Fitting a minibinder to a bacterial aminotransferase

A single arginine, set on a strand of the target, meets two helices of the starting binder at once. The target is a probable bacterial branched-chain-amino-acid aminotransferase, possibly just one domain of it, and the binder has 90 residues. All structures and binding outcomes here come from computation, and none has been measured.

Target sequence: MTQWSRTWTFFEGRWHEGNPALLGPRDHAAWLSSVVFDGARTFEGVTPDLEAHCARVNDSALALGLKPTRATGEIVEIAEEGIAKFAPDSALYVRPMYWAENGGRFSVPPFPRAPASACASMSCPCPSRRASR

Starting binder: GLPAKMAIIIIKIEDPEEFIEREIEFQSSFISEEDELYDEFQELKKSHEKLKKGEVPSKKEVYIMATYFQDKFNDHFGFNYFYFYFFFFS

The predicted pose of the binder on its target:
């Protein structure tokens, strides 16, 4: 019943065969499209500029205001591990991606804030919750 | 920055020739004769047509050329985070 071509997805430290559901409707990315990605292609046994694509996804994440979680070299190593799961002459699309999780400034907060008295005692120079996102 | 999740997805391209053809078709919707990418785009199209006929250049050369061109196309027309960033932060 799969409508997708063969796919391997690395997420939270392990490989999943297929197209797992990684995103819920409460995630910031589902609300405001706060997603960055890059794409390398494997053709005829080579993956041109794989390191540059992996570096750029980290740069894109920073530019969007996300917090990258993996160094470029680590992303390259994981990507190469995934490529190796396919026959050597396979044509592949290699997509590292980041997305914002939970609690952007336009989503409903999951929990009440500290009382106003706590904010006042801290000399609320801030719209601290809004500004810190 | 915002907390983020990360994934790395590897997808089989079942028909690379068709994949490139669809990219070229999409790109043609944006590239007019006045566009600075026009001449390079025409060279890509010619090279892909030669490959489809079994002529030189090789698959490797055409697929790499298409990959580099798609990067230029995305940057030029904003089909990456710059397009999203441009609309929301500029």
């Amino acid at each position: 019943m799969t409508q997708w071509s063969r796919t391997w997805t690395f997420f939270e430290g392990r490989w999943h065969e297929g197209n797992p559901a990684l995103l819920g409707p409460r995630d910031h990315a589902a609300w405001l499209s706060s997603v960055v990605f890059d794409g390398a292609r494997t053709f005829e046994g080579v993956t041109p500029d794989l390191e540059a694509h992996c570096a750029r996804v980290n740069d894109s994440a920073l530019a969007l205001g996300l917090k990258p979680t993996r160094a470029t070299g680590e992303i390259v190593e994981i990507a190469e591990e995934g490529i190796a799961k396919f026959a050597p002459d396979s044509a592949l699309y290699v997509r590292p991606m980041y997305w914002a999780e939970n609690g952007g400034r336009f989503s409903v907060p999951p929990f009440p804030r500290a009382p106003a008295s706590a904010c006042a005692s801290m000399s609320c120079p801030c719209p601290s919750r809004r500004a810190s996102r | 920055g915002l907390p983020a999740k990360m994934a790395i997805i590897i997808i089989k391209i079942e028909d690379p020739e068709e994949f490139i053809e669809r990219e070229i078709e999409f790109q043609s919707s944006f590239i007019s004769e006045e566009d600075e990418l026009y001449d390079e785009f025409q060279e890509l199209k010619k090279s892909h047509e030669k490959l489809k006929k079994g002529e030189v250049p090789s698959k490797k050369e055409v697929y790499i050329m298409a990959t580099y061109f798609q990067d230029k196309f995305n940057d030029h027309f904003g089909f990456n985070y710059f397009y999203f960033y441009f609309f929301f932060f500029s």

That arginine is R41. Nearby, the binder's strand pairs with target strands on both sides, around W8 and R95. Each candidate carries replacements in the binder and is compared with the baseline, the best design so far.

How does K12P+T67A compare with the starting baseline? It probably binds about as well. At the end of the binder's strand, proline gives up lysine's backbone hydrogen bonds with target S5 and R6. In the third helix, A67 trades packing on target R41 for a backbone hydrogen bond and touches target P48. The pose shifts, and gains may offset losses.

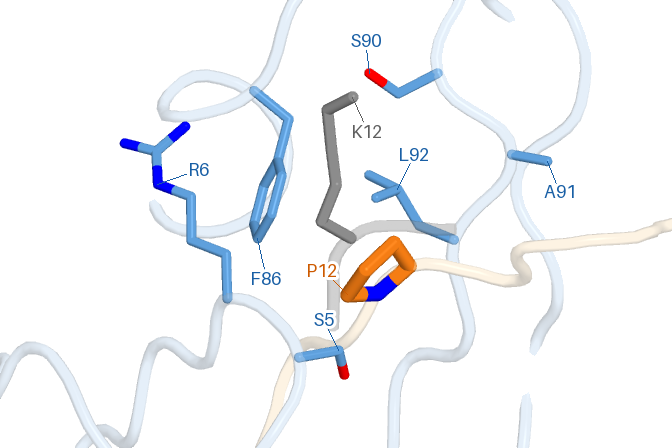
K12P beside target S5, R6 and F86, with the old side chain gray, the new one orange and target residues blue. Each close-up shows one of several predicted models, with close polar atoms joined by dashes; some don't hold up in repeat predictions, and the text doesn't count them.

Does K5Y+P16Q+Y81F make a better or a worse binder? Neither, by prediction. On the strand, Y5 loses lysine's salt bridge to target E101 but still lies against target F11 and W99, suggesting that the charge is dispensable. Q16 keeps proline's contact with target A91, while F81 retains only V36 among its target partners.

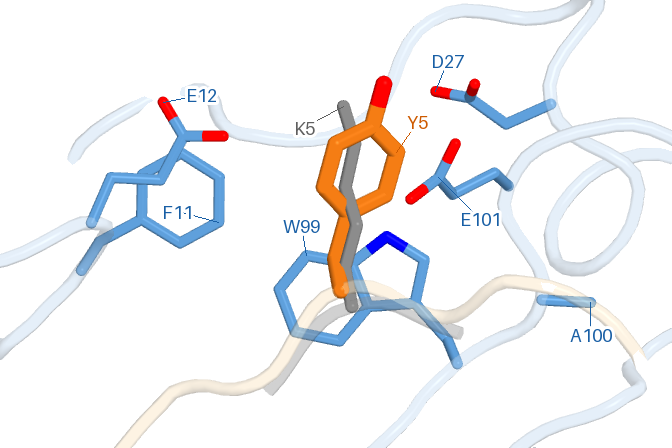
K5Y with target F11, W99 and E101.

Does the I20N+F89L candidate bind more tightly? No, its predicted binding is weaker. Neither position has a steady contact beforehand. N20, in the first helix, now hydrogen-bonds to target R41, but the pose moves, and binder F19 and E23 lose their packing and salt bridge with that arginine. The new bond may cost more than it supplies; L89 remains out of contact.

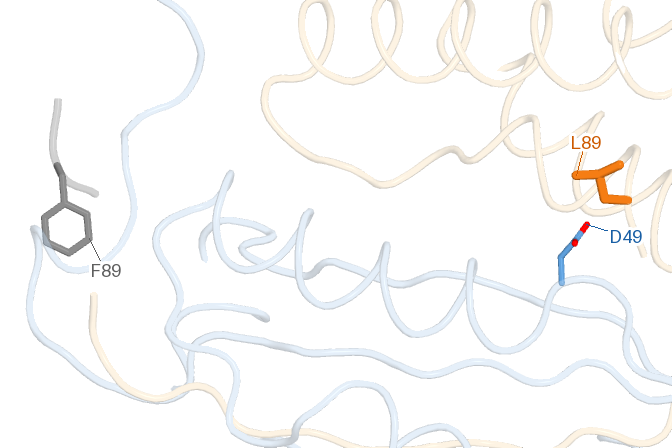
F89L and target D49, with the old binder laid onto the new pose.

If only improvements are kept, does I11A+S29E+F82Y qualify? It does: predicted binding goes up, and this becomes the baseline. A11 gives up side-chain packing on target Y93 but preserves the backbone bond. Y82, in the fourth helix, packs on target V36 and S60 and bonds backbone to backbone with target F37, where phenylalanine had no steady contact. E29 makes no lasting contact. Tyrosine is a plausible contributor, though its effect is not isolated.

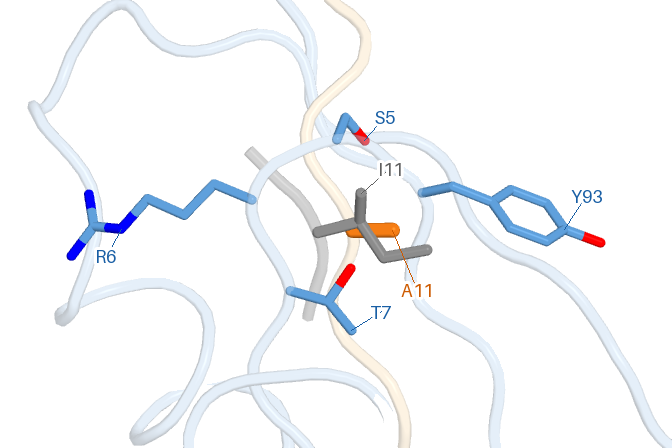
I11A with target T7 and Y93.

Is binding better after I20R+F30Q+F84W? No, it is predicted to be far worse. In this baseline I20 packs on target F43, a contact arginine does not keep. The pose shifts, and binder I13 and Y63 leave F43 too. W84 gains target F37, while position 30 stays out of contact. Losing the nonpolar cluster around F43 is a likely cause.

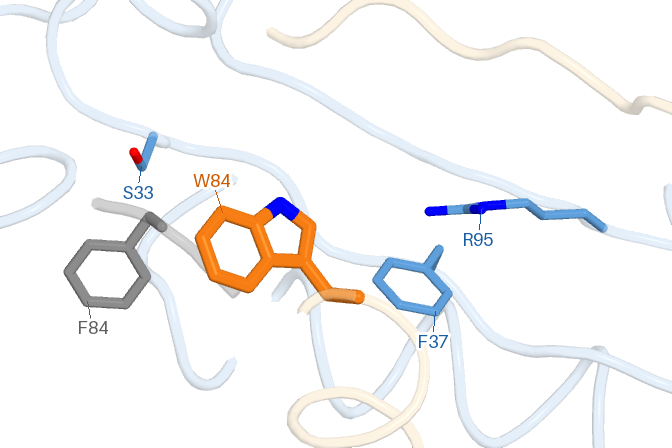
F84W near target S33, F37 and R95, with the old binder laid onto the new pose.

Does A4T+I8E affect binding? It seems to: predicted binding weakens sharply, and no reliable pose emerges. Both positions lie on the strand, where A4 touches target L66 and I8 nestles among target I75, I78, A79 and P96. Burying glutamate's charge in such greasy surroundings is probably costly, although the added bulk of T4 could contribute.

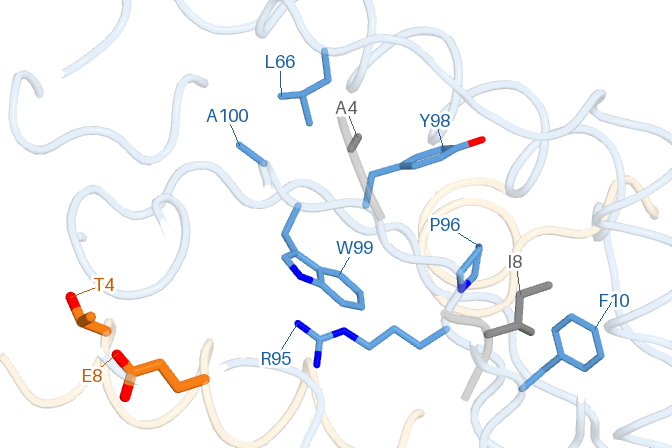
I8E+A4T near target F10, L66 and P96, laid onto the earlier pose.

How does A11M+F30N+I64M fare against the baseline? It probably underperforms. M11 adds packing on target T7 and Y93, but M64, in the third helix, loses isoleucine's hold on target V46 and P48 as the pose shifts. N30, like the phenylalanine before it, has no steady partner. Branched isoleucine may suit that nonpolar loop patch better than flexible methionine.

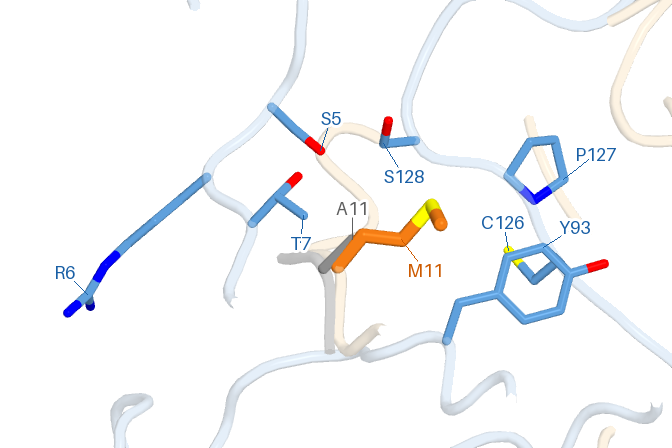
A11M with target T7 and Y93.

Is I13L+Q70Y+F87V a better or a worse binder? A much worse one, in the prediction, with no dependable placement. I13, just beyond the strand, fits against target F43, A91, L92 and Y93, and leucine branches differently. Y70 also puts a bulky ring where glutamine rests on target R41. F87 only grazes the target, so the other two replacements are likelier suspects.

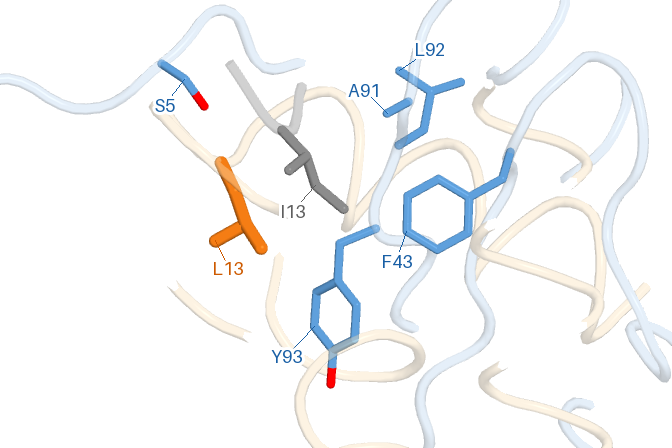
I13L with target F43, A91, L92 and Y93, laid onto the earlier pose.

Does Y81G+F84G bind more tightly than the baseline? No, modelled binding is essentially unchanged. In this baseline, loop residue Y81 only brushes target V36, F37 and R56, and F84 has no regular partner. Removing both rings therefore seems to remove little interface.

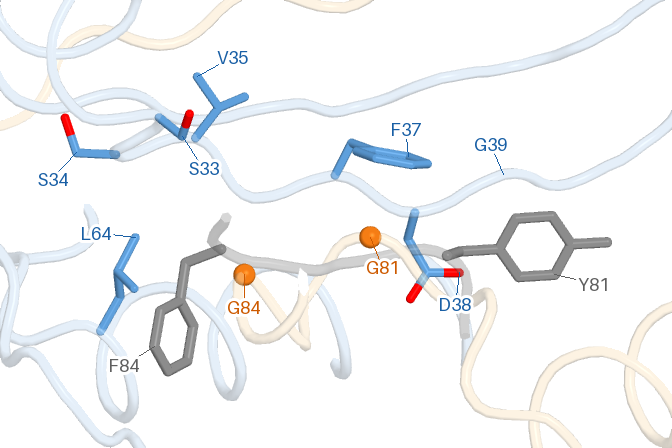
Y81G+F84G near target S33, V35 and F37.

Would Y81H+F86A count as an improvement? It would not; predicted binding is flat. H81 has no steady contact, and shrinking binder F86 exchanges packing on target F111 for a faint touch on target L32 and S33. The pose shifts, but neither original ring appears essential.

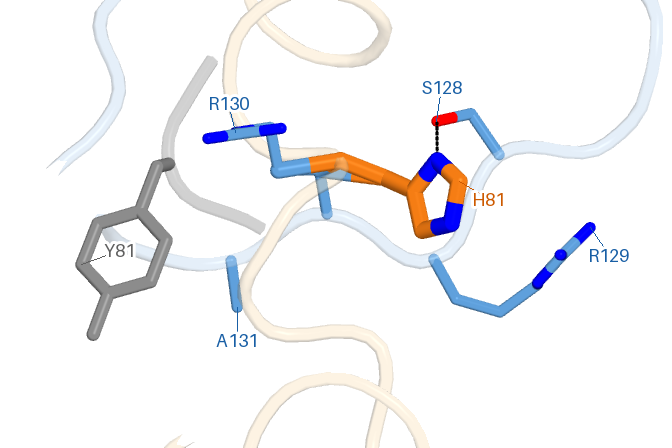
Y81H near target S128, R129 and R130, with the old binder laid onto the new pose.

Is binding better after I13M+F86Y, or not? It is expected to be far worse, and the binder finds no convincing pose. Methionine replaces the isoleucine wedged against target F43 and Y93, while binder position 86, which packs on target F111, gains a hydroxyl. Both candidates altering I13 fare badly, suggesting that its shape matters, though neither changes it alone.

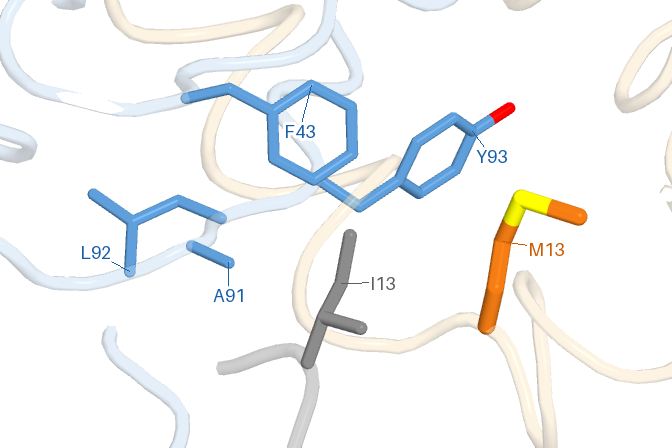
I13M with target F43, A91, L92 and Y93, laid onto the earlier pose.

Does T67A+D71N change how well the binder holds? It seems to: predicted binding improves, and both replacements join the baseline. In the third helix, D71 hydrogen-bonds to target H53 but sits near the like charge of target D49. Neutral N71 instead hydrogen-bonds to target D49 and R56. With the pose shifted, A67 packs on target F43 and P48, where threonine met R41 and P48. Relief of repulsion is an attractive explanation, especially as T67A brought no gain alongside K12P, but the pair shares the credit.

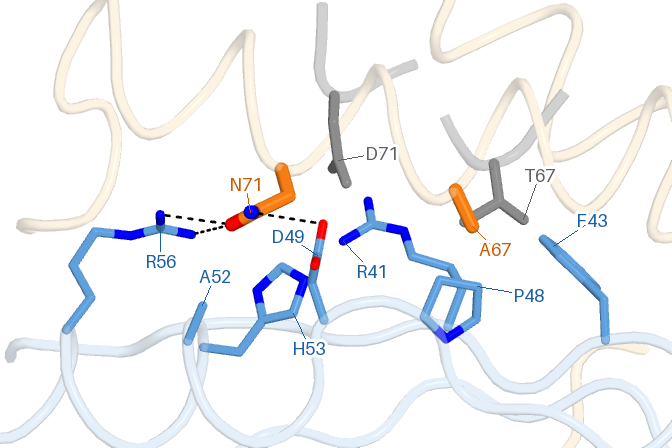
D71N+T67A with target F43, P48, D49, H53 and R56.

How does A4S+Y83F compare with the baseline? It probably matches it. S4 keeps the packing on target L66 and adds a hydrogen bond to the backbone of target K67. In the fourth helix, F83 leaves target S33 and P112 for target L64, C124 and P125. One set of contacts apparently substitutes for another.

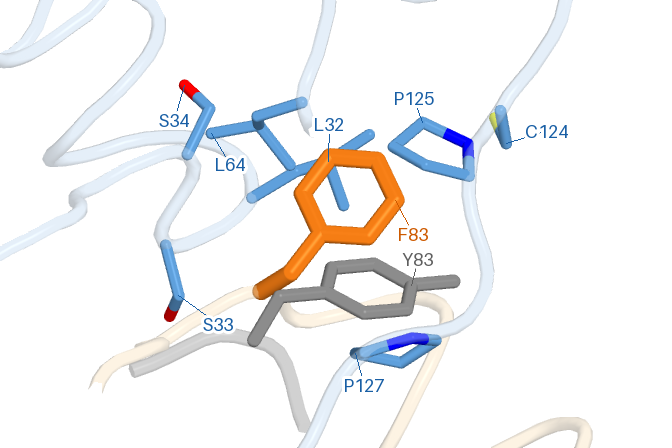
Y83F with target S33, L64, C124 and P125.

Does I10L+K12R+F77Q give a better or a worse binder? A far worse one, by prediction, without a trustworthy pose. I10 is enclosed by target W15, G82, I83, F86, L92 and V94. K12 bonds through its backbone, and F77 merely skims target S117 and A118. The likeliest explanation is that leucine fits the pocket poorly and favors a strand less than isoleucine does, but it is not tested alone.

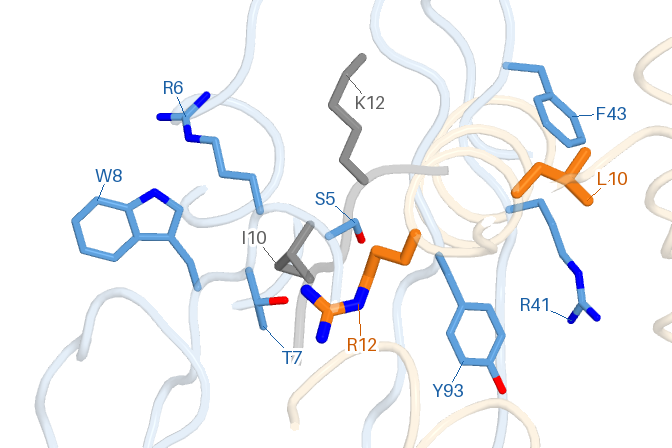
I10L+K12R near target S5, R6, W8 and Y93, laid onto the earlier pose.

Does K60R+Y63H+Y83W bind more tightly? No, computed binding is weaker. R60 stays against target E44 and adds a bond to its backbone. H63 still meets target F43, but with a smaller, more polar ring, and binder I64 loses target P48. W83 drops the backbone bond with target S33, though F83 did so without penalty. Poorer packing along the third helix may be responsible.

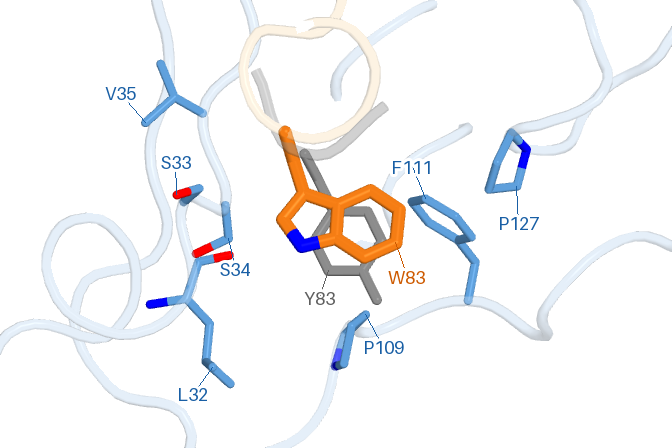
Y83W with target S33 and F111.

Does A4S+K12P earn a place as an improvement? It does not; expected binding stays level. S4 again bonds to the backbone of target K67. P12, lacking a backbone NH, exchanges hydrogen bonds for packing on target S5, R6 and F86. This end of the strand appears to tolerate lost pairing.

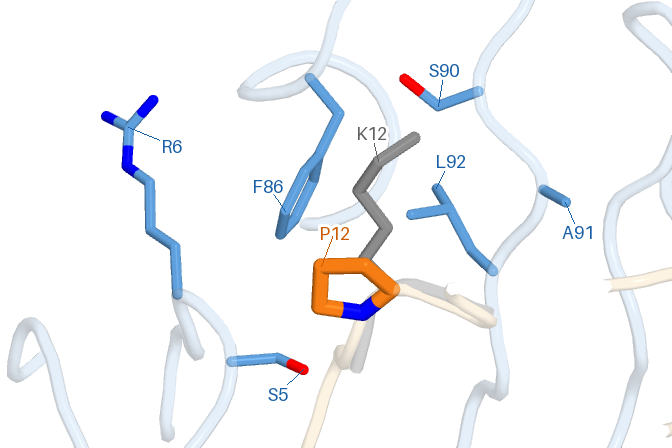
K12P with target S5, R6 and F86.

Is binding better after L2W+A11D? No, it is unchanged in the prediction. W2, in the opening loop, keeps its backbone bonds and adds packing on target L66, G103, V108 and P109. D11 gains a hydrogen bond to target T7 and a salt bridge to target R95, while binder K5 loses its bridge to target E12. The contacts do not fully explain why these additions bring no benefit.

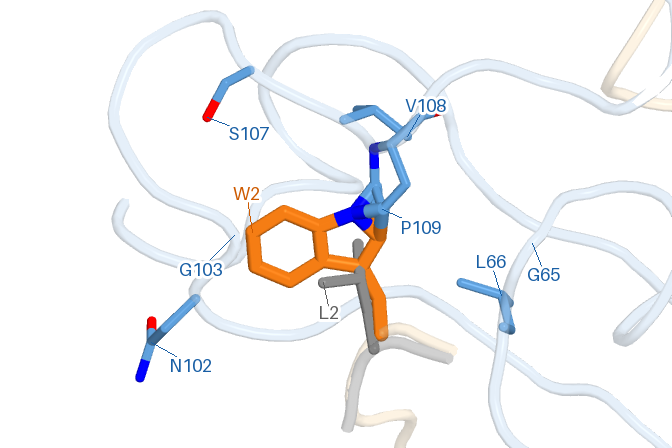
L2W with target L66, G103, V108 and P109.

Does P3V+N71D+N80F affect binding? It seems to: predicted binding falls steeply. V3 gains a backbone bond with target E101, but D71 loses asparagine's bonds to target D49 and R56, and loop residue F80 loses the backbone bond with target F37. The pose shifts, pulling first-helix contacts off target R41, F43 and A91. Renewed repulsion may contribute, but earlier baselines carried D71, so it is unlikely to be the whole cause.

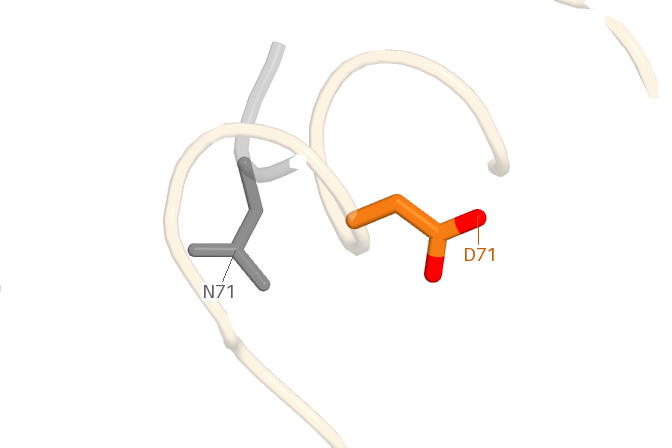
N71D, with the old binder laid onto the new pose and no target residue close enough to draw.

The best design overall carries I11A+S29E+T67A+D71N+F82Y. It is predicted to bind far better than the start, with a confidently modelled interface.

Final binder: GLPAKMAIIIAKIEDPEEFIEREIEFQSEFISEEDELYDEFQELKKSHEKLKKGEVPSKKEVYIMAAYFQNKFNDHFGFNYYYFYFFFFS

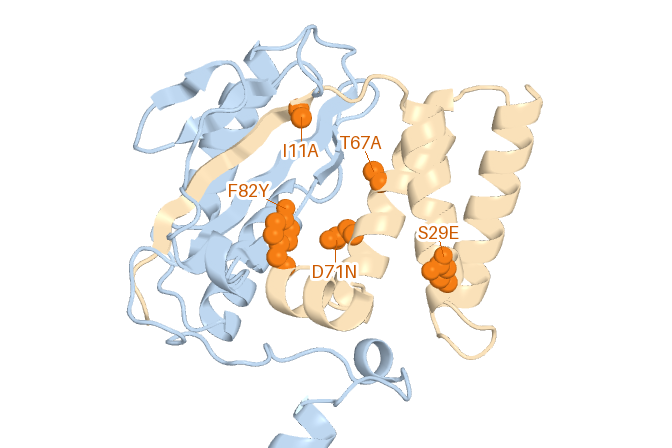
The final complex, with the target pale blue, the binder pale orange and side chains that differ from the start as orange spheres.

The predictions favor a binder strand paired with the target on both sides, with isoleucine at 8 and 10 filling nonpolar pockets and at 13 just beyond. Around target F43 and P48, they favor hydrophobic I20 and I64, aromatic Y63 and small A67. Binder F19, E23 and Q70 hold target R41, neutral N71 suits the space between target D49 and R56, and N80 and Y82 bond to the backbone at target F37 and V35. Binder positions 12, 81 and 84 look more forgiving.

Because the replacements come in groups, each preference is an inference. On that footing, the predictions argue against burying charge at binder position 8, reshaping I10, I13 or I64, putting polar residues at 20, or placing an acid beside target D49.